Target: the DnaA N-terminal domain-containing protein, from Bacteria.

Target sequence: MPNKTKTASGGKEGALWELQRVLSTEFSKYVLAHPELDVQIPDGAQIVFHMEDNPEFNRWARKVAHSQMAKNQPMIVIKVAGLSPVPPSRLINPQVDLSPAT

Starting binder, the first incumbent: PTEAERIAARIKREAEEFAKRPKRRGIPLPPDPEEKRIYYEITAQVMQDHYGRTLRQELANAGLPVDPEVTVTVDDDGNFSIEIVLRPKKN

Predicted structure:
Amino acid sequence: MPNKTKTASGGKEGALWELQRVLSTEFSKYVLAHPELDVQIPDGAQIVFHMEDNPEFNRWARKVAHSQMAKNQPMIVIKVAGLSPVPPSRLINPQVDLSPAT
Amino acid sequence: PTEAERIAARIKREAEEFAKRPKRRGIPLPPDPEEKRIYYEITAQVMQDHYGRTLRQELANAGLPVDPEVTVTVDDDGNFSIEIVLRPKKN
């Protein structure tokens, strides 16, 4: 989906924010499926993602988290080994409707 | 209320509770309002897909001939709204 704002983060910063968005999305999916994990996270905690093989992201994510967290806010690191592959397309059984049937 | 309506009401309350939990607000967001809106809309879609599947499965497991539709929307302030429509399945 095209982003119509003029503030799209370009270059490296944009890619880091995109990865943060993907990780946040996948974390929401995981928590929905695993409510026991949600119990382990203190209310109001600042969530920081850590990807095992991505030190550039990890440094950036901690910097961003510190810039946004309140004094004395707990920080919880969510360590992941990576992301499962995304299938080439999420469309299930797409069909083209070119004309109504009689 | 019917059994299908009771199941749907419980799923709606669970979705509303998930949307309100303070720990969701602790994930760092981009400062730009348009990029922040993208995060909100993606979260709404994730919730819609999850609760739609969950409700459909629970109705099927209960043997209820009802076809659910779950819609999740979000406003610019990150307030989520959940709507559930139950329709009879065609026999």
């Amino acid at each position: 989906m095209p982003n119509k704002t003029k503030t799209a983060s370009g270059g490296k910063e944009g890619a880091l924010w995109e990865l943060q968005r993907v990780l946040s999305t996948e974390f929401s999916k995981y928590v929905l499926a695993h409510p026991e994990l949600d119990v382990q996270i203190p209310d109001g905690a600042q969530i920081v993602f850590h990807m095992e093989d991505n030190p550039e992201f990890n440094r950036w994510a901690r910097k961003v988290a510190h810039s946004q967290m309140a004094k004395n806010q707990p920080m919880i690191v969510i360590k992941v080994a990576g992301l499962s592959p995304v299938p080439p397309s999420r469309l299930i059984n797409p069909q083209v409707d070119l004309s109504p049937a009689t | 209320p019917t059994e299908a309506e009771r199941i749907a009401a419980r799923i709606k309350r669970e979705a509303e509770e998930f949307a309100k939990r303070p720990k969701r607000r602790g994930i760092p967001l981009p400062p730009d309002p348009e990029e922040k809106r993208i995060y909100y809309e993606i979260t709404a879609q994730v919730m819609q897909d999850h609760y739609g599947r969950t409700l459909r499965q629970e109705l099927a497991n209960a043997g209820l001939p009802v076809d659910p539709e779950v819609t999740v929307t979000v406003d610019d302030d990150g307030n989520f709204s959940i709507e559930i429509v139950l329709r009879p399945k065609k026999n």

Nothing here was tested in a laboratory; the structures, and every effect on binding, are a model's predictions.

## Candidate 1: Tyr39Val

The mutation Tyr39Val, in the binder's second helix, was predicted to be neutral, so the incumbent kept Tyr39. In the incumbent, the Tyr39 side chain hydrogen-bonded to the backbone of the target's Trp17 and Arg21 and lay against the target's Gln20, Arg21 and Ser24. Val39 kept only the contact with the target's Arg21. Elsewhere, the binder's Lys23 lost its contact with the target's Ile41. Valine has no polar group in its side chain, so the hydrogen bonds had to go. That their loss cost nothing visible suggests that the model gave them little weight.

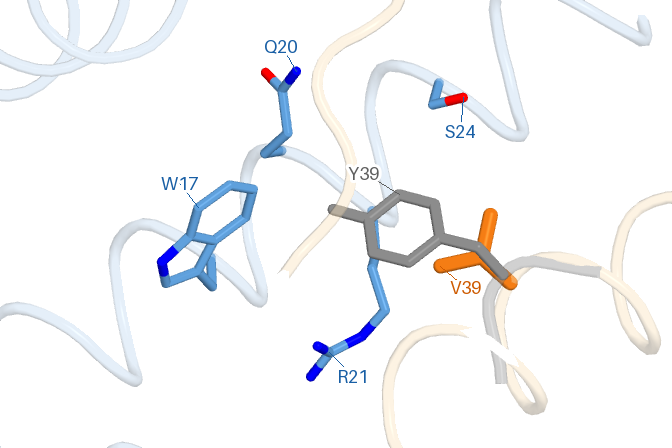
Tyr39Val in close-up, with the old side chain in gray, the new one in orange, and the target's Trp17, Gln20, Arg21 and Ser24 in blue. Each close-up shows one of several predicted models, with close polar atoms joined by dashes; the text follows the consensus of the predictions, so the two can differ.

## Candidate 2: Pro30Ala

Pro30Ala changed a residue in the loop between the binder's two helices. By the model, this candidate was about as likely to bind as the incumbent, which stayed in place. Pro30 rested against the target's Trp17, and so did Ala30. The binder as a whole shifted slightly, however. Its Phe18 gained contacts with the target's Ser28 and Val31, and the backbone of its Arg24 formed a hydrogen bond with the backbone of the target's Gly44. In exchange, Lys23 lost its salt bridge with the target's Asp38 and its contact with Ile41, while the binder's Ile27 came away from the target's Ser24. The small, nonpolar alanine probably sufficed to keep the contact with the tryptophan.

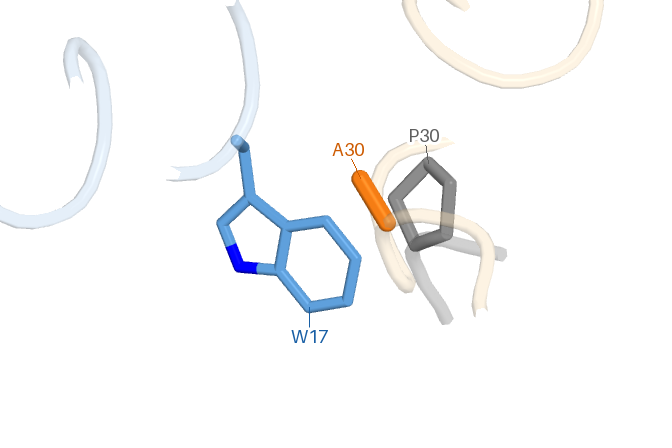
Pro30Ala in close-up, beside the target's Trp17.

## Candidate 3: His50Leu

His50Leu, in the second helix, came out behind the incumbent in the prediction, and His50 was retained. The histidine had been in contact with the target's Leu32. Leucine might look like a natural partner for another leucine, since both are nonpolar. Here, though, the model did not settle on a reliable placement for the mutated binder, so there are no new contacts to compare and the contacts cannot explain the result.

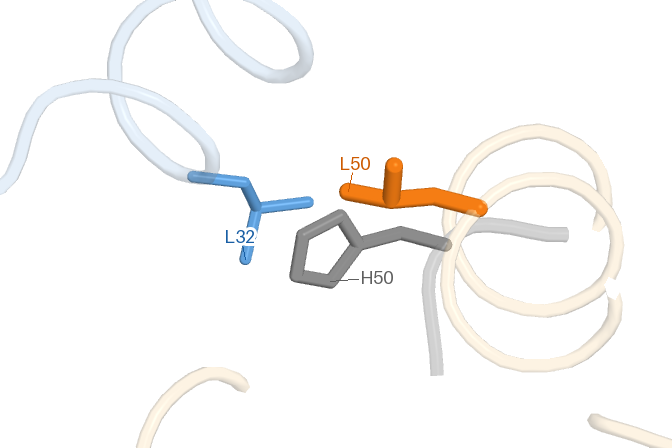
His50Leu in close-up, near the target's Leu32.

## Candidate 4: Arg24His

At the end of the first helix, Arg24His was predicted to be neutral, and the incumbent was unchanged. Neither the arginine nor the histidine held a lasting contact with the target. The differences lay elsewhere: the binder's Ile27 gained a contact with the target's Phe49, and its Tyr39 lost one with the target's Arg21. A side chain that is not engaged with the target can probably be exchanged at little cost, which would fit this result.

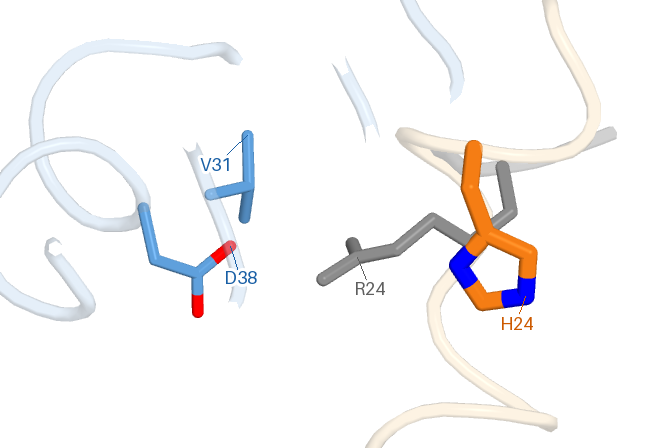
Arg24His in close-up, with the target's Val31 and Asp38.

## Candidate 5: Pro28Ala

Pro28Ala, in the loop, was predicted to be beneficial, and the binder carrying Ala28 became the new incumbent. Pro28 had touched the target's Gln46, Val64 and Ala65, while its backbone hydrogen-bonded to the target's Gln20. Ala28 kept that hydrogen bond and sat against the target's Trp17 instead. Nearby, the binder's Arg25 formed a salt bridge with the target's Asp38, and the backbone of Gly26 formed a hydrogen bond with the backbone of the target's Ala45. Lys23 lost its contact with the target's Ile41. One plausible reading is that the smaller side chain let the loop settle closer to its neighbors, bringing the positive Arg25 to a negative partner.

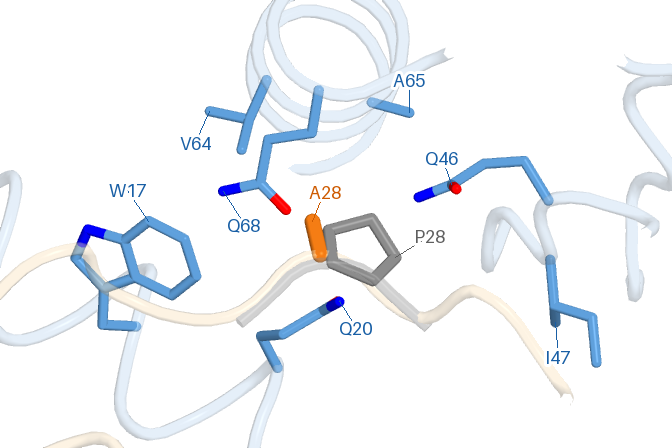
Pro28Ala in close-up, with the target's Trp17, Gln20, Gln46, Ile47, Val64, Ala65 and Gln68.

## Candidate 6: Pro30Ile

With Ala28 now in place, the loop was changed again, this time by Pro30Ile. This candidate was less likely to bind than the incumbent, by the model, and Pro30 stayed. The proline's contact with the target's Trp17 dwindled to a light touch from Ile30. The backbone hydrogen bond from the binder's Ala28 to the target's Gln20 also disappeared. The binder's Glu35 did gain a salt bridge with the target's Arg21, but this evidently did not make up the difference. Isoleucine is bulkier than proline or alanine, and it may simply have been too large for this spot.

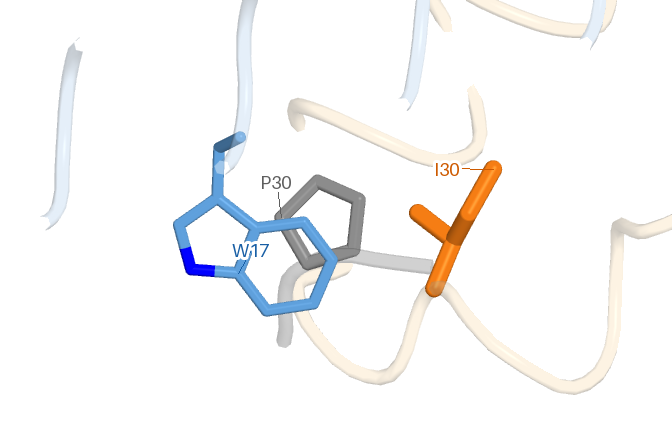
Pro30Ile in close-up, beside the target's Trp17.

## Candidate 7: Tyr39Gln

Tyr39Gln left the prediction essentially level with the incumbent, which was kept. In this incumbent, Tyr39 was in contact with the target's Ser24 alone. Gln39 brushed lightly against the target's Arg21, Ser24 and Thr25, with no firm contact to any of them. Valine had also been neutral here, so a nonpolar and a polar replacement gave the same answer. The likeliest inference is that this position contributes little to predicted binding.

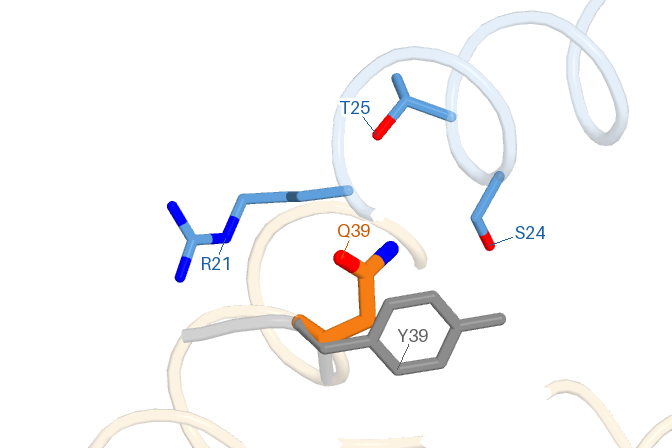
Tyr39Gln in close-up, with the target's Arg21, Ser24 and Thr25.

## Candidate 8: Arg24Asn

Arg24Asn was predicted to be neutral, and Arg24 remained in the incumbent. The arginine had only grazed the target's Gly44 and Ala45, and the shorter asparagine held no lasting contact at all. Meanwhile, the binder's Tyr39 regained side-chain hydrogen bonds to the backbone of the target's Trp17 and Arg21, along with a contact with Gln20. As with histidine earlier, little was at stake at position 24 itself, which probably explains the even result.

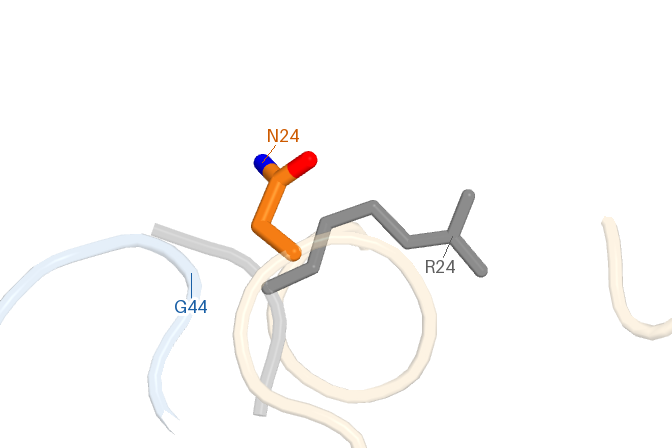
Arg24Asn in close-up, near the target's Gly44.

## Candidate 9: Pro30Phe

The loop mutation Pro30Phe was predicted to be deleterious, so the incumbent kept its proline. An aromatic side chain facing the target's Trp17 sounds attractive, but Phe30 lost the contact with that tryptophan. Its backbone hydrogen-bonded to the target's Gln68 instead. The binder's Leu29 gained contacts with the target's Gln20 and Ala65, and Glu35 formed a salt bridge with the target's Arg21. Against that, three interactions vanished: the salt bridge from the binder's Arg25 to the target's Asp38, and the backbone hydrogen bonds from Gly26 to Ala45 and from Ala28 to Gln20. As with isoleucine, size is the probable problem, since the small alanine had kept its place against Trp17.

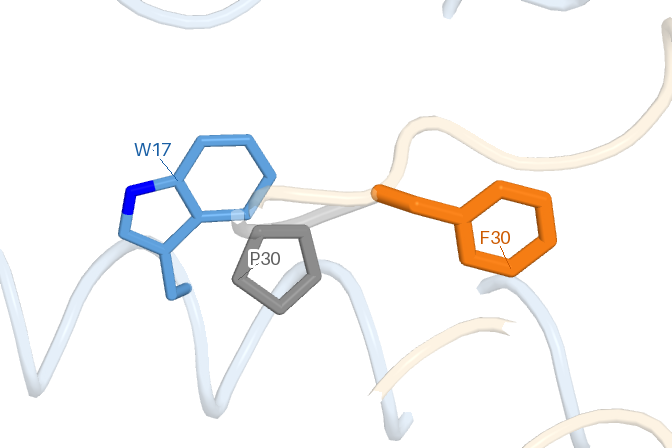
Pro30Phe in close-up, beside the target's Trp17.

## Candidate 10: Thr43Gln

Thr43Gln, in the second helix, came out ahead in the prediction and was carried forward in a new incumbent. Thr43 had made no lasting contact with the target. Gln43 formed a hydrogen bond with the target's Ser28. The longer, polar glutamine side chain could probably reach a polar partner that threonine could not.

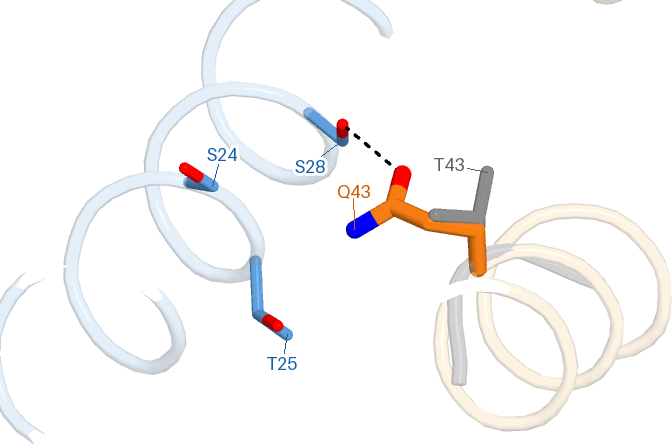
Thr43Gln in close-up, with the target's Ser24, Thr25 and Ser28.

## Candidate 11: Pro22Phe

By the model, the binder was more likely to bind with Pro22Phe, a mutation in the first helix, and Phe22 joined the incumbent. The proline had no lasting contact with the target, and the phenylalanine made only a slight one, with the target's Ser28. The clearer changes were next door, where the binder's Arg24 came to rest against the target's Asp43 and its Arg25 against Ile47. The gain may therefore have come largely through these neighbors, although the contacts do not prove it.

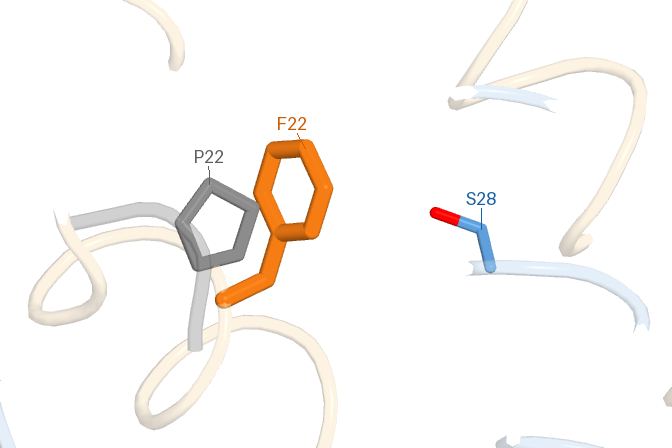
Pro22Phe in close-up, near the target's Ser28.

## Candidate 12: Pro88Glu

Pro88Glu, in the binder's second strand, was predicted to be neutral, and the incumbent stood. Neither side chain had a lasting contact with the target. A mutation so far from the interface would be expected to matter little, even one that adds a negative charge.

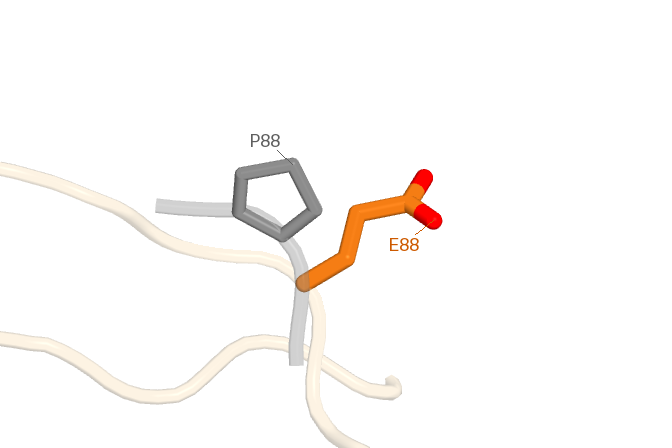
Pro88Glu in close-up, where no target residue is close enough to be drawn.

## Candidate 13: Leu29Phe

Leu29Phe, in the loop, came out behind the incumbent in the prediction, and Leu29 was kept. Both residues made the same interaction, a backbone hydrogen bond to the target's Gln68, so the listed contacts do not account for the drop. The greater bulk of phenylalanine may have been harder to accommodate, but that is only a guess.

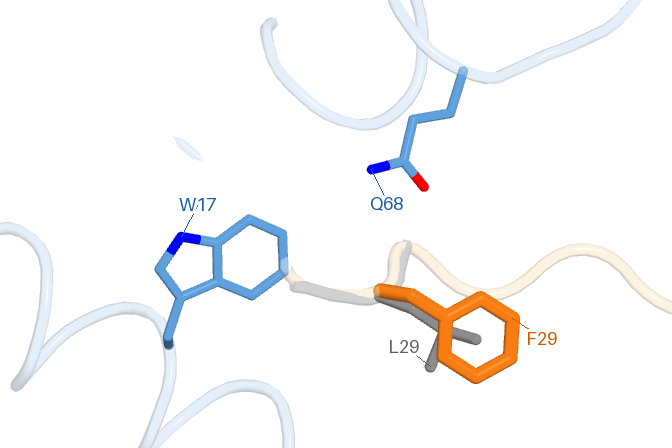
Leu29Phe in close-up, with the target's Trp17 and Gln68.

## Candidate 14: His50Val

The second-helix mutation His50Val was predicted to be deleterious, leaving His50 in the incumbent. Valine kept the histidine's contact with the target's Leu32, so the contacts again fail to explain the loss. Together with leucine's result, this suggests that a nonpolar side chain is a poor substitute for histidine here, for reasons the model does not reveal.

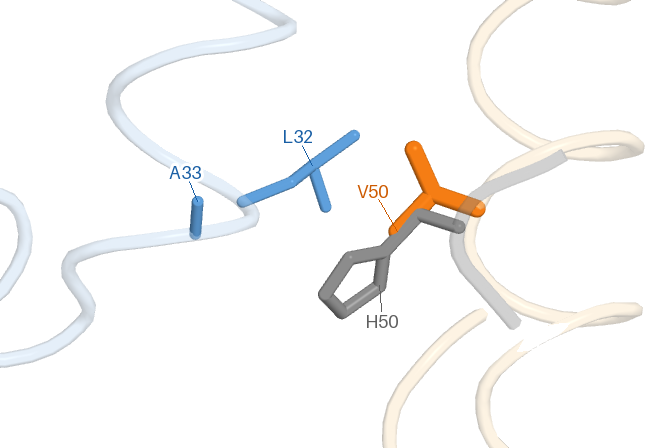
His50Val in close-up, with the target's Leu32 and Ala33.

## Candidate 15: Ala28Ser

Ala28Ser returned to a position that had already changed, and it was predicted to be neutral; the incumbent kept Ala28. The alanine touched the target's Trp17 and Val64, and its backbone hydrogen-bonded to Gln20. Ser28 kept the contact with Trp17 and the backbone bond, lost the contact with Val64, and added a hydrogen bond to the target's Gln46. Swapping a nonpolar contact for a polar one may have come out even.

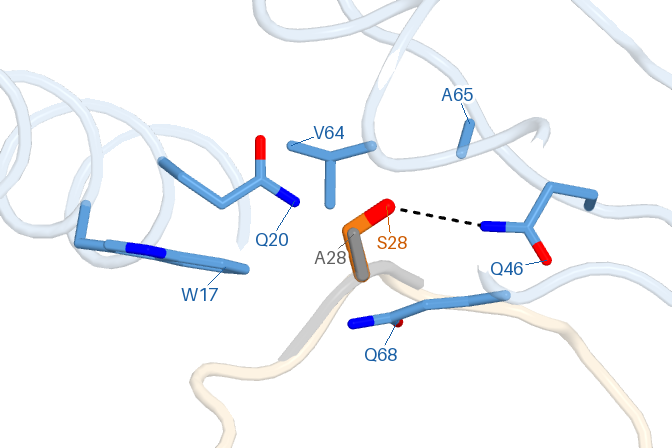
Ala28Ser in close-up, with the target's Trp17, Gln20, Gln46, Val64, Ala65 and Gln68.

## Candidate 16: Phe18Val

For Phe18Val, in the first helix, the model saw no real difference from the incumbent, which was retained. Phe18 lay against the target's Leu32, and the smaller Val18 scarcely reached it. At the same time, the binder's Phe22 gained contacts with the target's Ser28 and Leu32. The second phenylalanine may have made up for what the first one gave away.

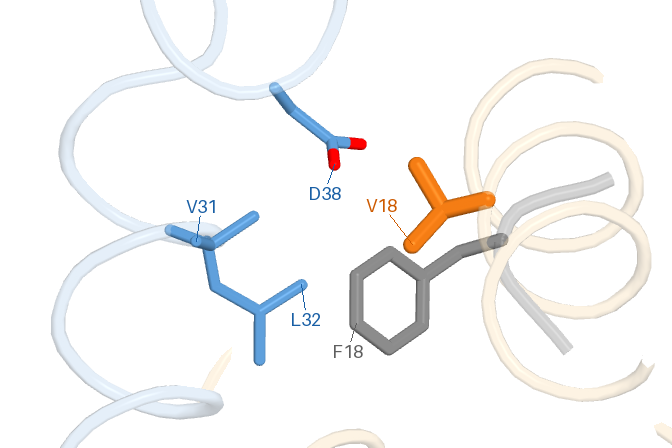
Phe18Val in close-up, with the target's Val31, Leu32 and Asp38.

## Candidate 17: Pro30Ala

Pro30Ala was tried again, now alongside Phe22, Ala28 and Gln43. It was once more predicted to be neutral, and Pro30 stayed. Both residues rested against the target's Trp17. The binder's Ile27 gained a contact with the target's Phe49, and Ala28 lost its contact with Val64. The repeat supports the earlier inference that a small nonpolar residue is enough here.

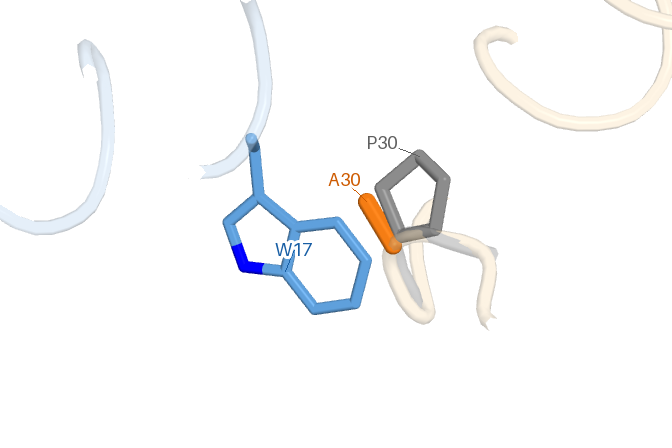
Pro30Ala in close-up, in the later incumbent, beside the target's Trp17.

## The final design

The last incumbent was the best design overall. It differed from the start by Pro22Phe, Pro28Ala and Thr43Gln, and was predicted to be far more likely to bind.

Final binder: PTEAERIAARIKREAEEFAKRFKRRGIALPPDPEEKRIYYEIQAQVMQDHYGRTLRQELANAGLPVDPEVTVTVDDDGNFSIEIVLRPKKN

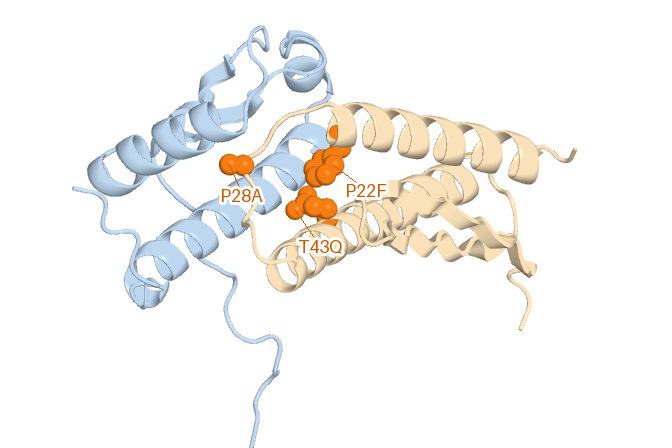
The whole final complex, with the target in pale blue, the binder in pale orange, and the side chains that differ from the start as orange spheres.

## What this target wants from a binder

The predictions favor a compact loop against the target's Trp17. Position 28 did better with alanine than with proline, and serine matched alanine. Position 30 accepted proline or alanine, but the bulkier isoleucine and phenylalanine are best avoided. Leucine is preferred over phenylalanine at position 29.

On the second helix, the predictions favor glutamine at position 43, where it can hydrogen-bond to the target's Ser28. They also favor keeping His50 over leucine or valine, though the contacts do not say why. Position 39 tolerated tyrosine, valine and glutamine alike.

On the first helix, phenylalanine at position 22 was favored over proline, and position 18 accepted valine once Phe22 was present. The binder's Arg21, Arg24 and Arg25 form salt bridges with the target's Asp38 and Asp43 in the final model, so positive charge suits this edge. That lesson is tentative: Arg21 and Arg25 were never varied, and Arg24 was replaced without loss only before Phe22 arrived.